The target is ribonuclease VapC from Chloroflexota: MRVLLNATFVIDYLRAEPAAVQRWRELISSGDEPLLTEIVVCEVRAGVAPIAMDGFLRFIRPIELIQPGPDAALLAGEWRAEARGRGVTLGLADALIAAAAHAVGATVLTRNVRDFSLTPVAVAAY

The starting nanobody, numbered sequentially along its chain, is: QVKLEESGGGLVQAGGSLRLSCAASGRTFSRYVMGWFRQTPGKERELVAAIEPGPGFIHYADSVKGRFTISRDNAKSTVYLQMNSLKPEDTAVYYCAAVGVFSGDDYWGPGTQVTVSS

Backbone model:
Amino acid sequence: MRVLLNATFVIDYLRAEPAAVQRWRELISSGDEPLLTEIVVCEVRAGVAPIAMDGFLRFIRPIELIQPGPDAALLAGEWRAEARGRGVTLGLADALIAAAAHAVGATVLTRNVRDFSLTPVAVAAY
Amino acid sequence: QVKLEESGGGLVQAGGSLRLSCAASGRTFSRYVMGWFRQTPGKERELVAAIEPGPGFIHYADSVKGRFTISRDNAKSTVYLQMNSLKPEDTAVYYCAAVGVFSGDDYWGPGTQVTVSS
Repeated sequence: MRVLLNATFVIDYLRAEPAAVQRWRELISSGDEPLLTEIVVCEVRAGVAPIAMDGFLRFIRPIELIQPGPDAALLAGEWRAEARGRGVTLGLADALIAAAAHAVGATVLTRNVRDFSLTPVAVAAY
Repeated sequence: QVKLEESGGGLVQAGGSLRLSCAASGRTFSRYVMGWFRQTPGKERELVAAIEPGPGFIHYADSVKGRFTISRDNAKSTVYLQMNSLKPEDTAVYYCAAVGVFSGDDYWGPGTQVTVSS
């Protein structure tokens, strides 16, 4: 299974939250393929304290980085327009993350499943 | 909120050893980067060693690599600094710190004096 890590998961993992640490062990032991986007890296990086930077960089370095590309960006925009038409905001980052996962058939791993409920992307909590 | 208290400092001859302990109170101990910093009069605090939470990374200042070992025991909410082959230049006040992985909350102990005589 290909699993796109949302910022919430990476944050909780780096904080050693028990649920995130356990979910990571399960992901690796099952042979699931973890993925990142530049958007997630950017969101997490913005908050990382200097003393924790090496651990953050070491965590992300072996993980495959996928990029949304123009077709995924257009799809993300379509979902944002649909949400706007219903009076609901789908954030730019969540839309792009969802579109990237959808394009490669990945499941988004997140603390907040509802953040992706306006998209058809497969989502899992931890 | 985290409260930190160092122990194990004192006077030691060059080449000797000391083990510093830092007891933390707080349910969130396991989420912090635990570190040891040191300060001599007139200088800024410098990082000596840090241990990240969970399966995270351990850091050492170049000046202490191979001589000092940091470890943590989450069950006892305690972080340790084993200091071997001590030199007079290791003389300082040593501070335990709990530093958030993400910016915001840093907690510091009151410090413990380490004096290495030649």

All structures and all shifts in binding described here are computed, and none has been checked by experiment.

The first variant carries D106Y in the binder's CDR3, where D106 has no stable contact with the target. The mutation likely makes the nanobody a tighter binder than the starting design, and this variant becomes the baseline. Y106 only grazes target I51. Replacing a charge with an aromatic ring beside this hydrophobic residue may help, although so light a contact is a partial explanation at best.

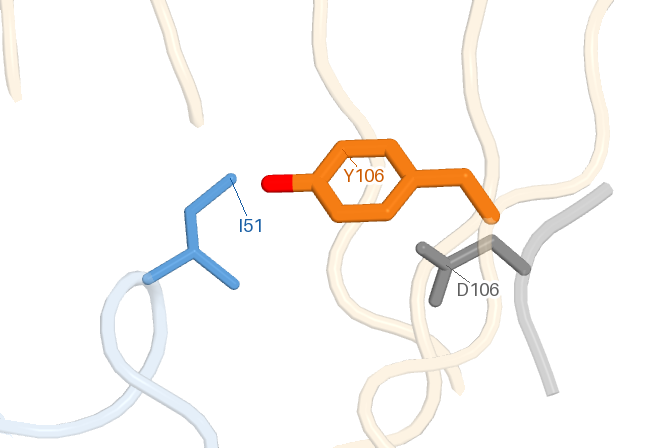
D106Y is shown with target I51, with the old side chain in gray, the new one in orange and the target in blue. Only one of the repeated predictions is pictured each time, with dashes for its possible hydrogen bonds; only those that persist from model to model count as bonds in the text.

P53L replaces a CDR2 proline that lightly brushes target L14 and A16. The variant gives a predicted loss of affinity and is set aside. L53 holds no lasting contact, although binder V33 now meets target A52 and binder H59 meets target D54. The proline may serve mainly to shape the loop, which a more flexible leucine would do less well.

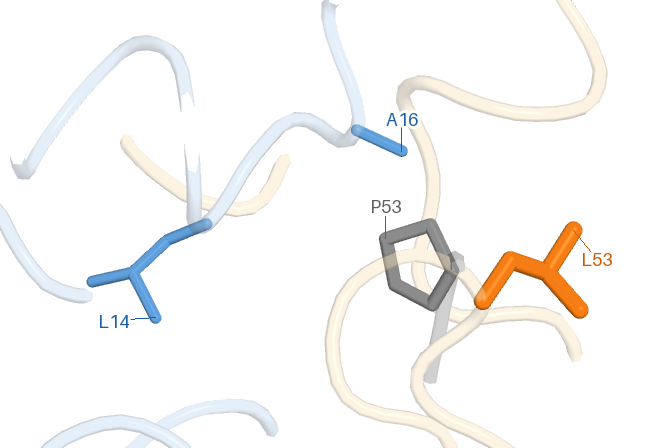
P53L is shown with target L14 and A16.

V33F and F57L are tried together. In the baseline, V33 of CDR1 rests on target I51, and F57 of CDR2 lies against target D54 and R58. In the model, the variant behaves as a severely compromised binder, and neither mutation is kept. No reliable bound structure emerges. Phenylalanine may be too bulky beside I51, or leucine may cover R58 less well, but the two effects cannot be separated here.

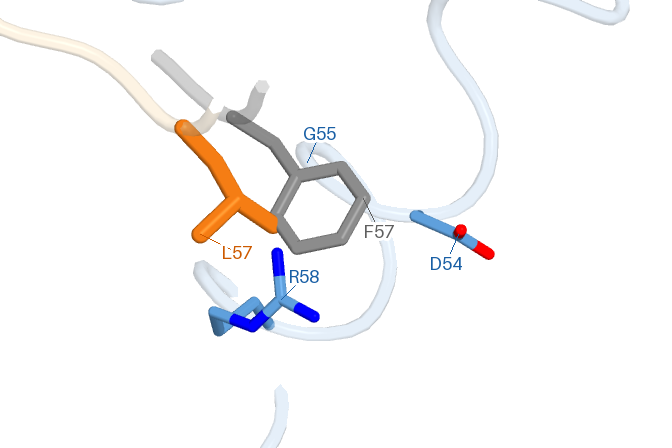
F57L is shown with target D54, G55 and R58.

S30M and G100A change a CDR1 serine that skims target A16 and a CDR3 glycine that skims target A49. Applied to the baseline, the pair is predicted to be detrimental to binding and is dropped. M30 finds no steady partner, and A100 remains at the fringe of A49. The methionine may leave nonpolar surface exposed, while the alanine may restrict a backbone that needs glycine's freedom.

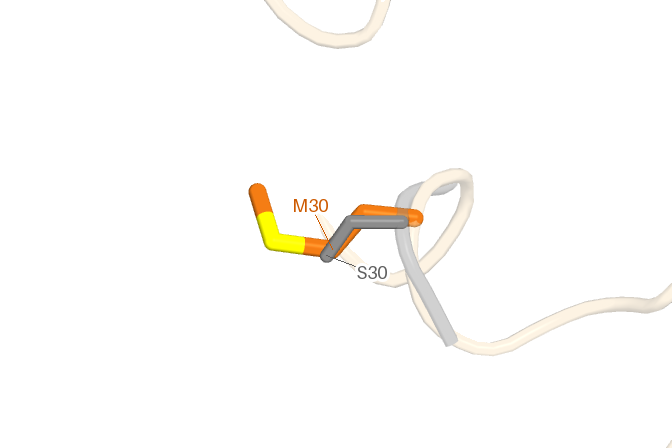
S30M is shown, with no target residue near enough to be drawn.

V33Q puts a longer, polar side chain in place of the valine that contacts target I51. It likely makes the nanobody a much looser binder, so V33 stays. The complex can no longer be modelled with confidence. An amide is probably a poor neighbor for isoleucine, which offers it no side-chain hydrogen bond. Together with the variant containing V33F, this suggests that the position needs a small nonpolar residue.

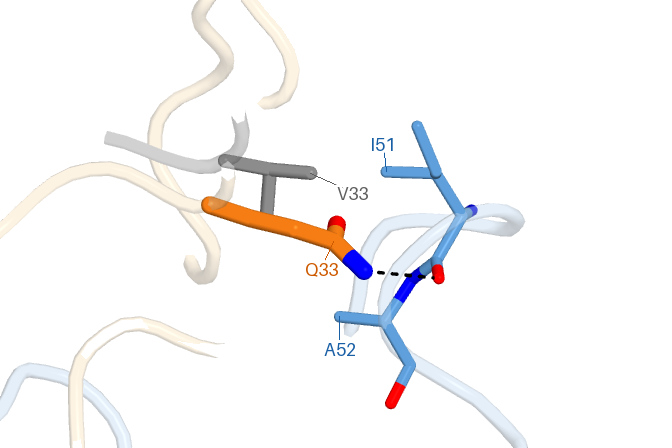
V33Q is shown with target I51 and A52.

V99K and V101K introduce lysines into CDR3. V99 sits against target I51, while V101 touches target A52 and forms a backbone-to-backbone hydrogen bond with target A49. The result is a large predicted loss of affinity, and both valines are retained. The variant has no dependable placement on the target. Burying charge against this nonpolar surface is probably costly, though either lysine could be responsible.

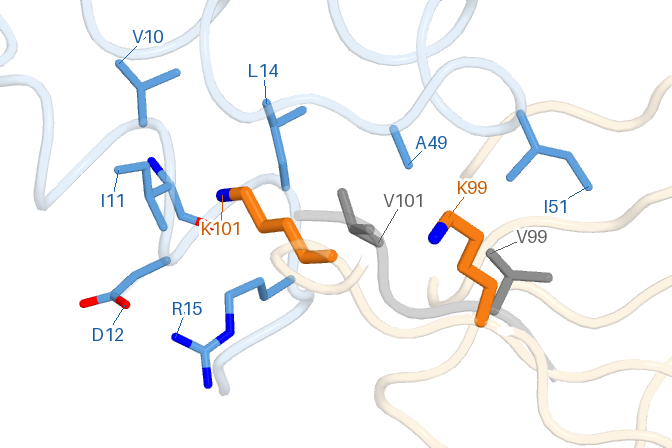
V99K and V101K are overlaid on the baseline's pose, with target residues including I11, L14, R15, A49 and I51.

F102L alters the CDR3 phenylalanine that nestles among target I11, L14, R15, V44, G47 and V48. The variant is modelled as a greatly weakened binder and is discarded. L102 still reaches I11, G47 and V48 but loses L14, R15 and V44, and a new contact between binder V101 and target L14 does not compensate. Hydrophobicity alone thus seems insufficient: the pocket probably needs the length and flat face of the ring to bridge the target helices that line it.

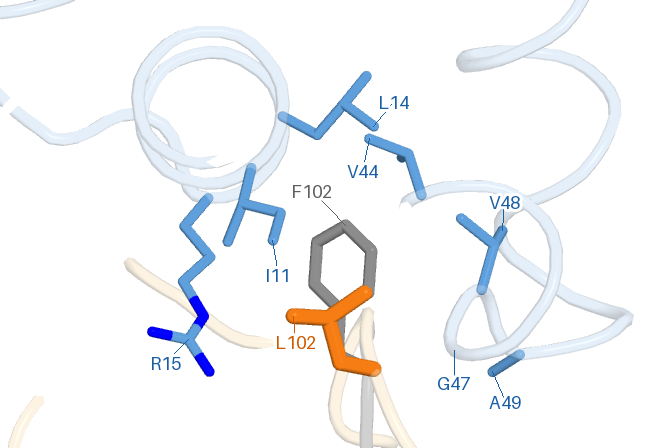
F102L is shown with target I11, L14, R15, V44, G47, V48 and A49.

P55L and F57Q both lie in CDR2, where P55 just reaches target Y13 and F57 leans on target D54 and R58. The combination is predicted to be about neutral for binding, and the baseline stands. L55 settles against target Y13 and F59. Q57 keeps the phenylalanine's partners and adds a hydrogen bond to R58, and binder H59 contacts target D54. These additions bring no clear benefit, perhaps because losing the aromatic ring offsets them.

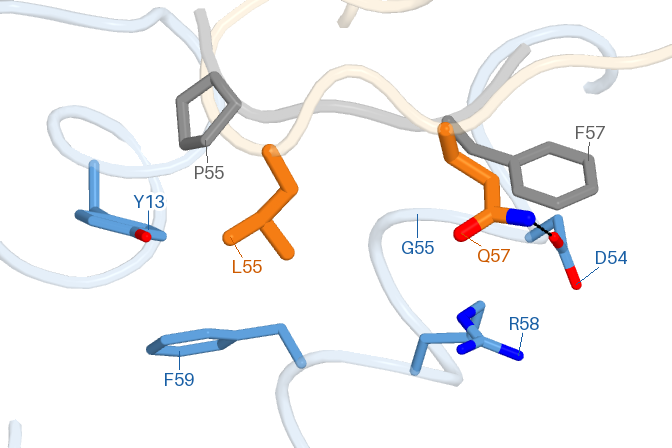
P55L and F57Q are shown with target Y13, D54, G55, R58 and F59.

G100V adds a branched side chain to the CDR3 glycine that lies at the edge of target A49. It likely makes the nanobody a far looser binder than the baseline and is not adopted. The bound arrangement is too uncertain to assign contacts. Because glycine itself touches so little, the cause is probably conformational: valine may distort the loop that presents binder V101 and F102. The milder loss in the variant containing G100A fits this reading.

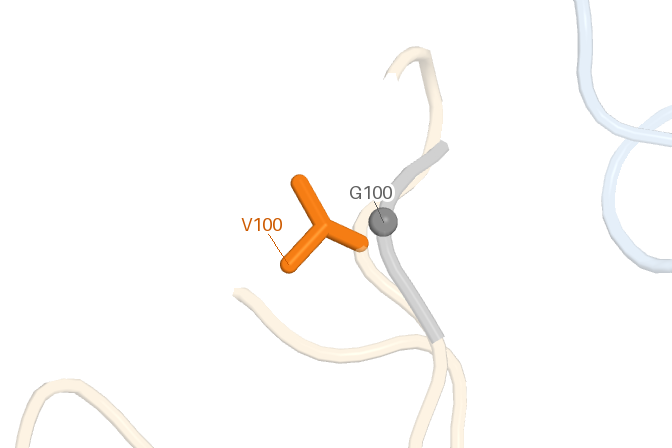
G100V is shown, with no target residue within drawing distance.

E52S is paired with P55I in CDR2. E52 contacts target A52 and hydrogen-bonds to the backbone of target G55, while P55 grazes target Y13. Predicted affinity is roughly at parity with the baseline, which is kept. S52 has no persistent contact, and I55 touches Y13 only lightly. Elsewhere, binder F57 shifts from target D54 to G55, binder V33 gains target A52, and the backbone of binder I58 hydrogen-bonds to target R58. These adjustments may make up for the glutamate's lost interactions.

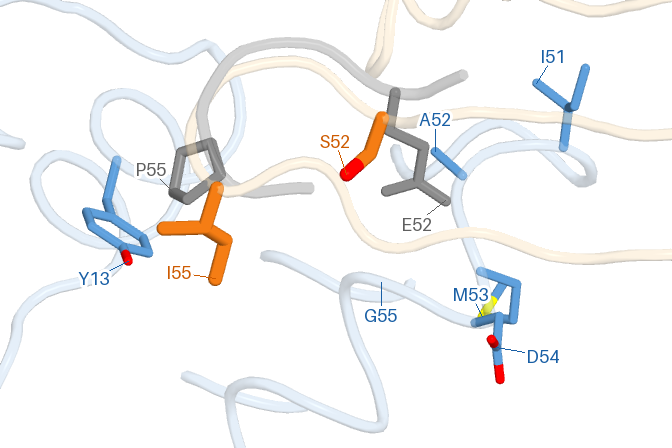
E52S and P55I are shown with target Y13 and I51 through G55.

P55F, on its own, places an aromatic ring where the proline brushes target Y13. The variant behaves in the model as a binder about equivalent to the baseline and is not carried forward. F55 engages Y13 no more closely than proline does, although binder H59 picks up target D54. Position 55 appears to be a tolerant site on the rim, where extra hydrophobic bulk earns little.

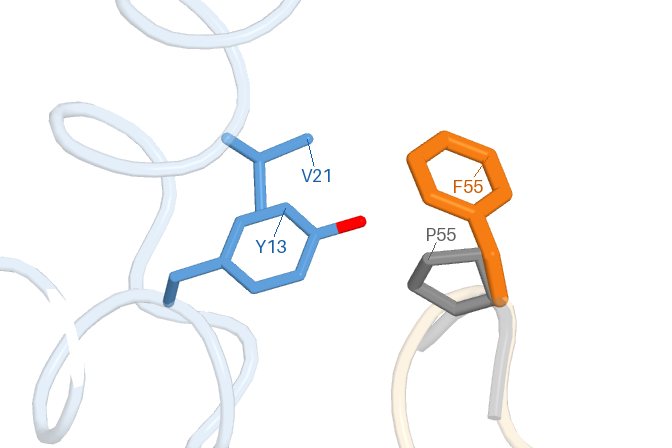
P55F is shown with target Y13 and V21.

V101L and F102V redistribute bulk within CDR3, where V101 lies along target A49 and A52 and F102 fills the pocket around target L14 and V44. Together they are predicted to be strongly detrimental to binding, and both are rejected. No trustworthy complex is obtained. Given the result for F102L, the still smaller valine probably leaves the pocket underfilled, though crowding by L101 may also contribute.

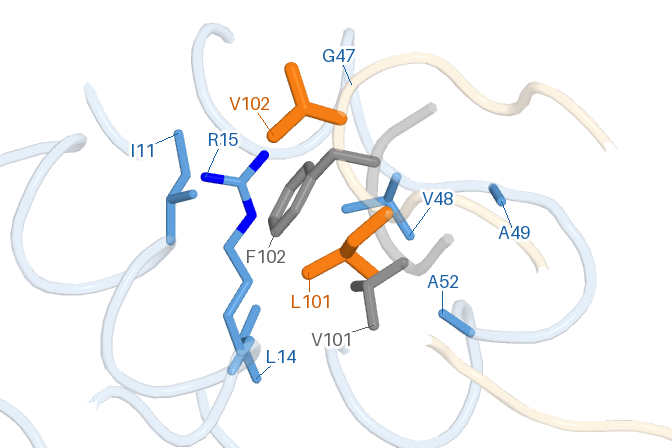
V101L and F102V are shown with target I11, L14, R15, G47, V48, A49 and A52.

Y106K exchanges the tyrosine at the edge of target I51 for lysine. This likely makes the nanobody a looser binder, so Y106 remains. K106 makes no sustained contact with the target. Since aspartate and lysine both fare worse than tyrosine, the position seems to favor an uncharged or aromatic side chain over a charge of either sign.

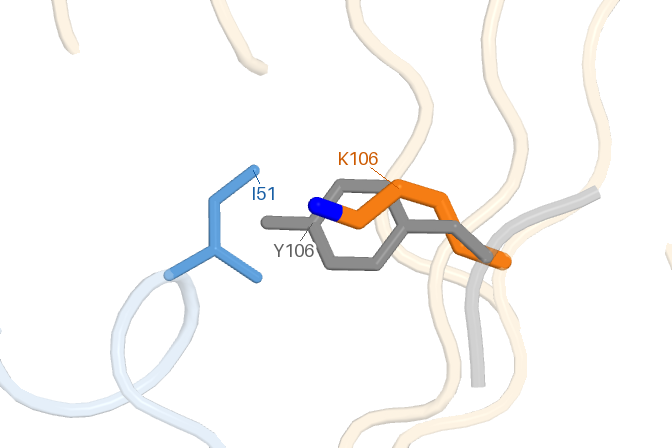
Y106K is shown with target I51.

V101N and F102Y add polar groups to the valine beside target A49 and A52 and to the phenylalanine enclosed by target I11, V44 and their neighbors. The variant shows a large predicted drop in affinity, leaving the baseline unchanged. Its position on the target cannot be established reliably. The tyrosine hydroxyl may lack room or a partner in the pocket, and asparagine may suit A52 poorly, but neither mutation is tested alone.

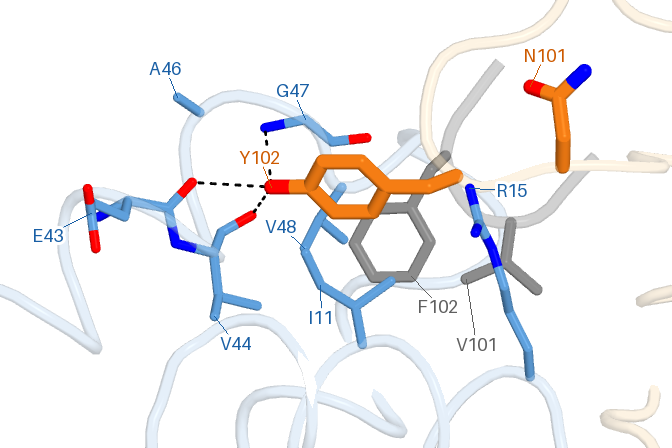
V101N and F102Y are shown with target I11, R15, E43, V44, A46, G47 and V48.

G54P and P55A move a proline one step earlier in CDR2. In the baseline, G54 and P55 make only glancing contact with target A16 and Y13, respectively. The variant is modelled as an improved binder and becomes the new baseline. P54 fits against target Y13, L14, A16 and V21, A55 still skims Y13, and binder H59 contacts target D54. The new proline plausibly covers a hydrophobic patch while stiffening the loop, although the gain can be assigned only to the pair.

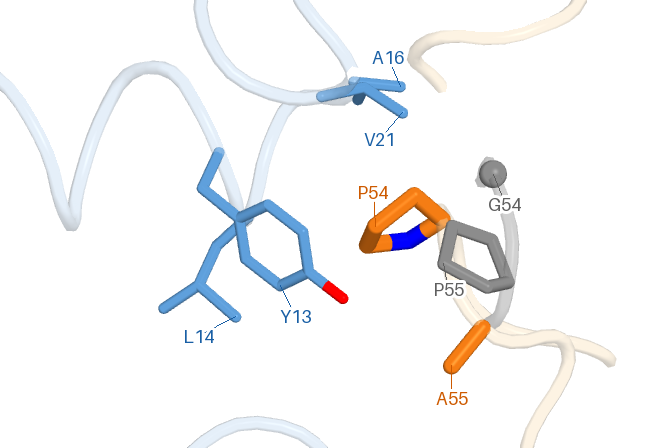
G54P and P55A are shown with target Y13, L14, A16 and V21.

E52I and I58T are combined on this baseline. E52 touches target A52 and hydrogen-bonds to the backbone of target G55, whereas binder I58 has no regular partner. The mutations are predicted to be beneficial for binding, and both are kept. I52 lies against target A52, D54 and G55, and the backbone of T58 hydrogen-bonds to target R58, while binder H59 loses target D54. Nonpolar packing may be worth more here than a hydrogen bond that requires partly burying a charge. The backbone bond to R58 also appears in the E52S and P55I variant, so it does not require threonine, but the individual contributions remain unresolved.

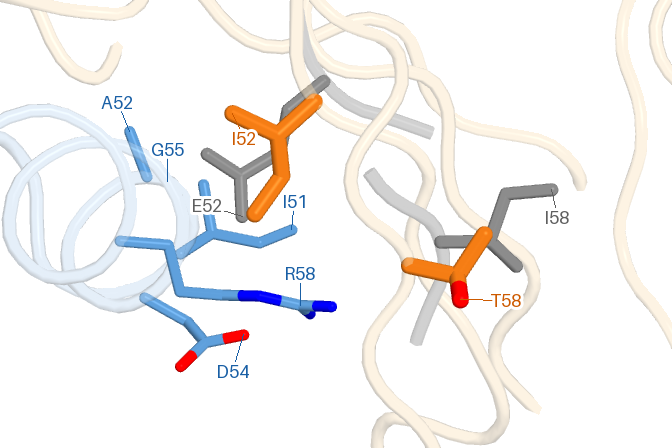
E52I and I58T are shown with target I51, A52, D54, G55 and R58.

This variant, carrying E52I, G54P, P55A, I58T and D106Y, is the best overall. Its interface is modelled with confidence, and it is predicted to bind far better than the starting design.

Its sequence is: QVKLEESGGGLVQAGGSLRLSCAASGRTFSRYVMGWFRQTPGKERELVAAIIPPAGFTHYADSVKGRFTISRDNAKSTVYLQMNSLKPEDTAVYYCAAVGVFSGDYYWGPGTQVTVSS

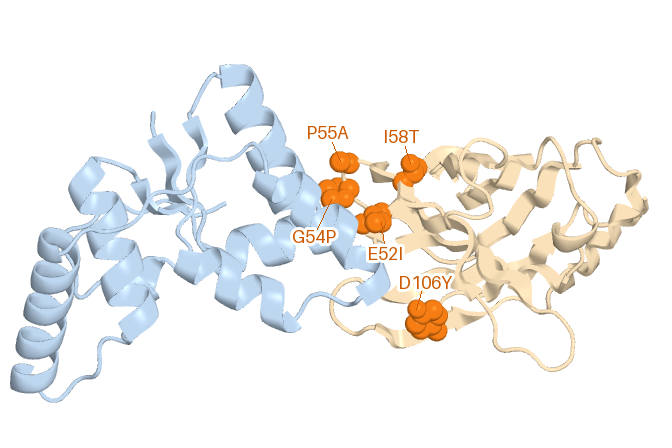
The final complex is shown with the target in pale blue, the binder in pale orange and the side chains that differ from the start as orange spheres.

For this target, the predictions favor closely fitted nonpolar side chains at the core of the interface. Binder F102 supplies a phenyl ring to the pocket formed by target I11, L14, R15, V44, G47 and V48. Next to it, binder G100 probably preserves the loop's shape, and V101 pairs its backbone with target A49. Target I51 is surrounded by binder V33, A50 and V99 and the framework residues F37 and L47, and tyrosine is preferred to a charged residue at nearby position 106.

In CDR2, the favored combination places proline at 54 against the target patch around Y13 and L14, and isoleucine at 52 against target A52, D54 and G55, accompanied by A55 and T58. Polar contacts complete the interface, with a salt bridge from binder R31 to target E17 and a backbone hydrogen bond from binder T58 to target R58. Binder position 55 accepts varied nonpolar residues but gains little from bulk. The predictions argue against replacing binder P53 with leucine, enlarging G100, shrinking F102, or bringing polar, charged or bulkier side chains into positions 33, 99, 101 and 102.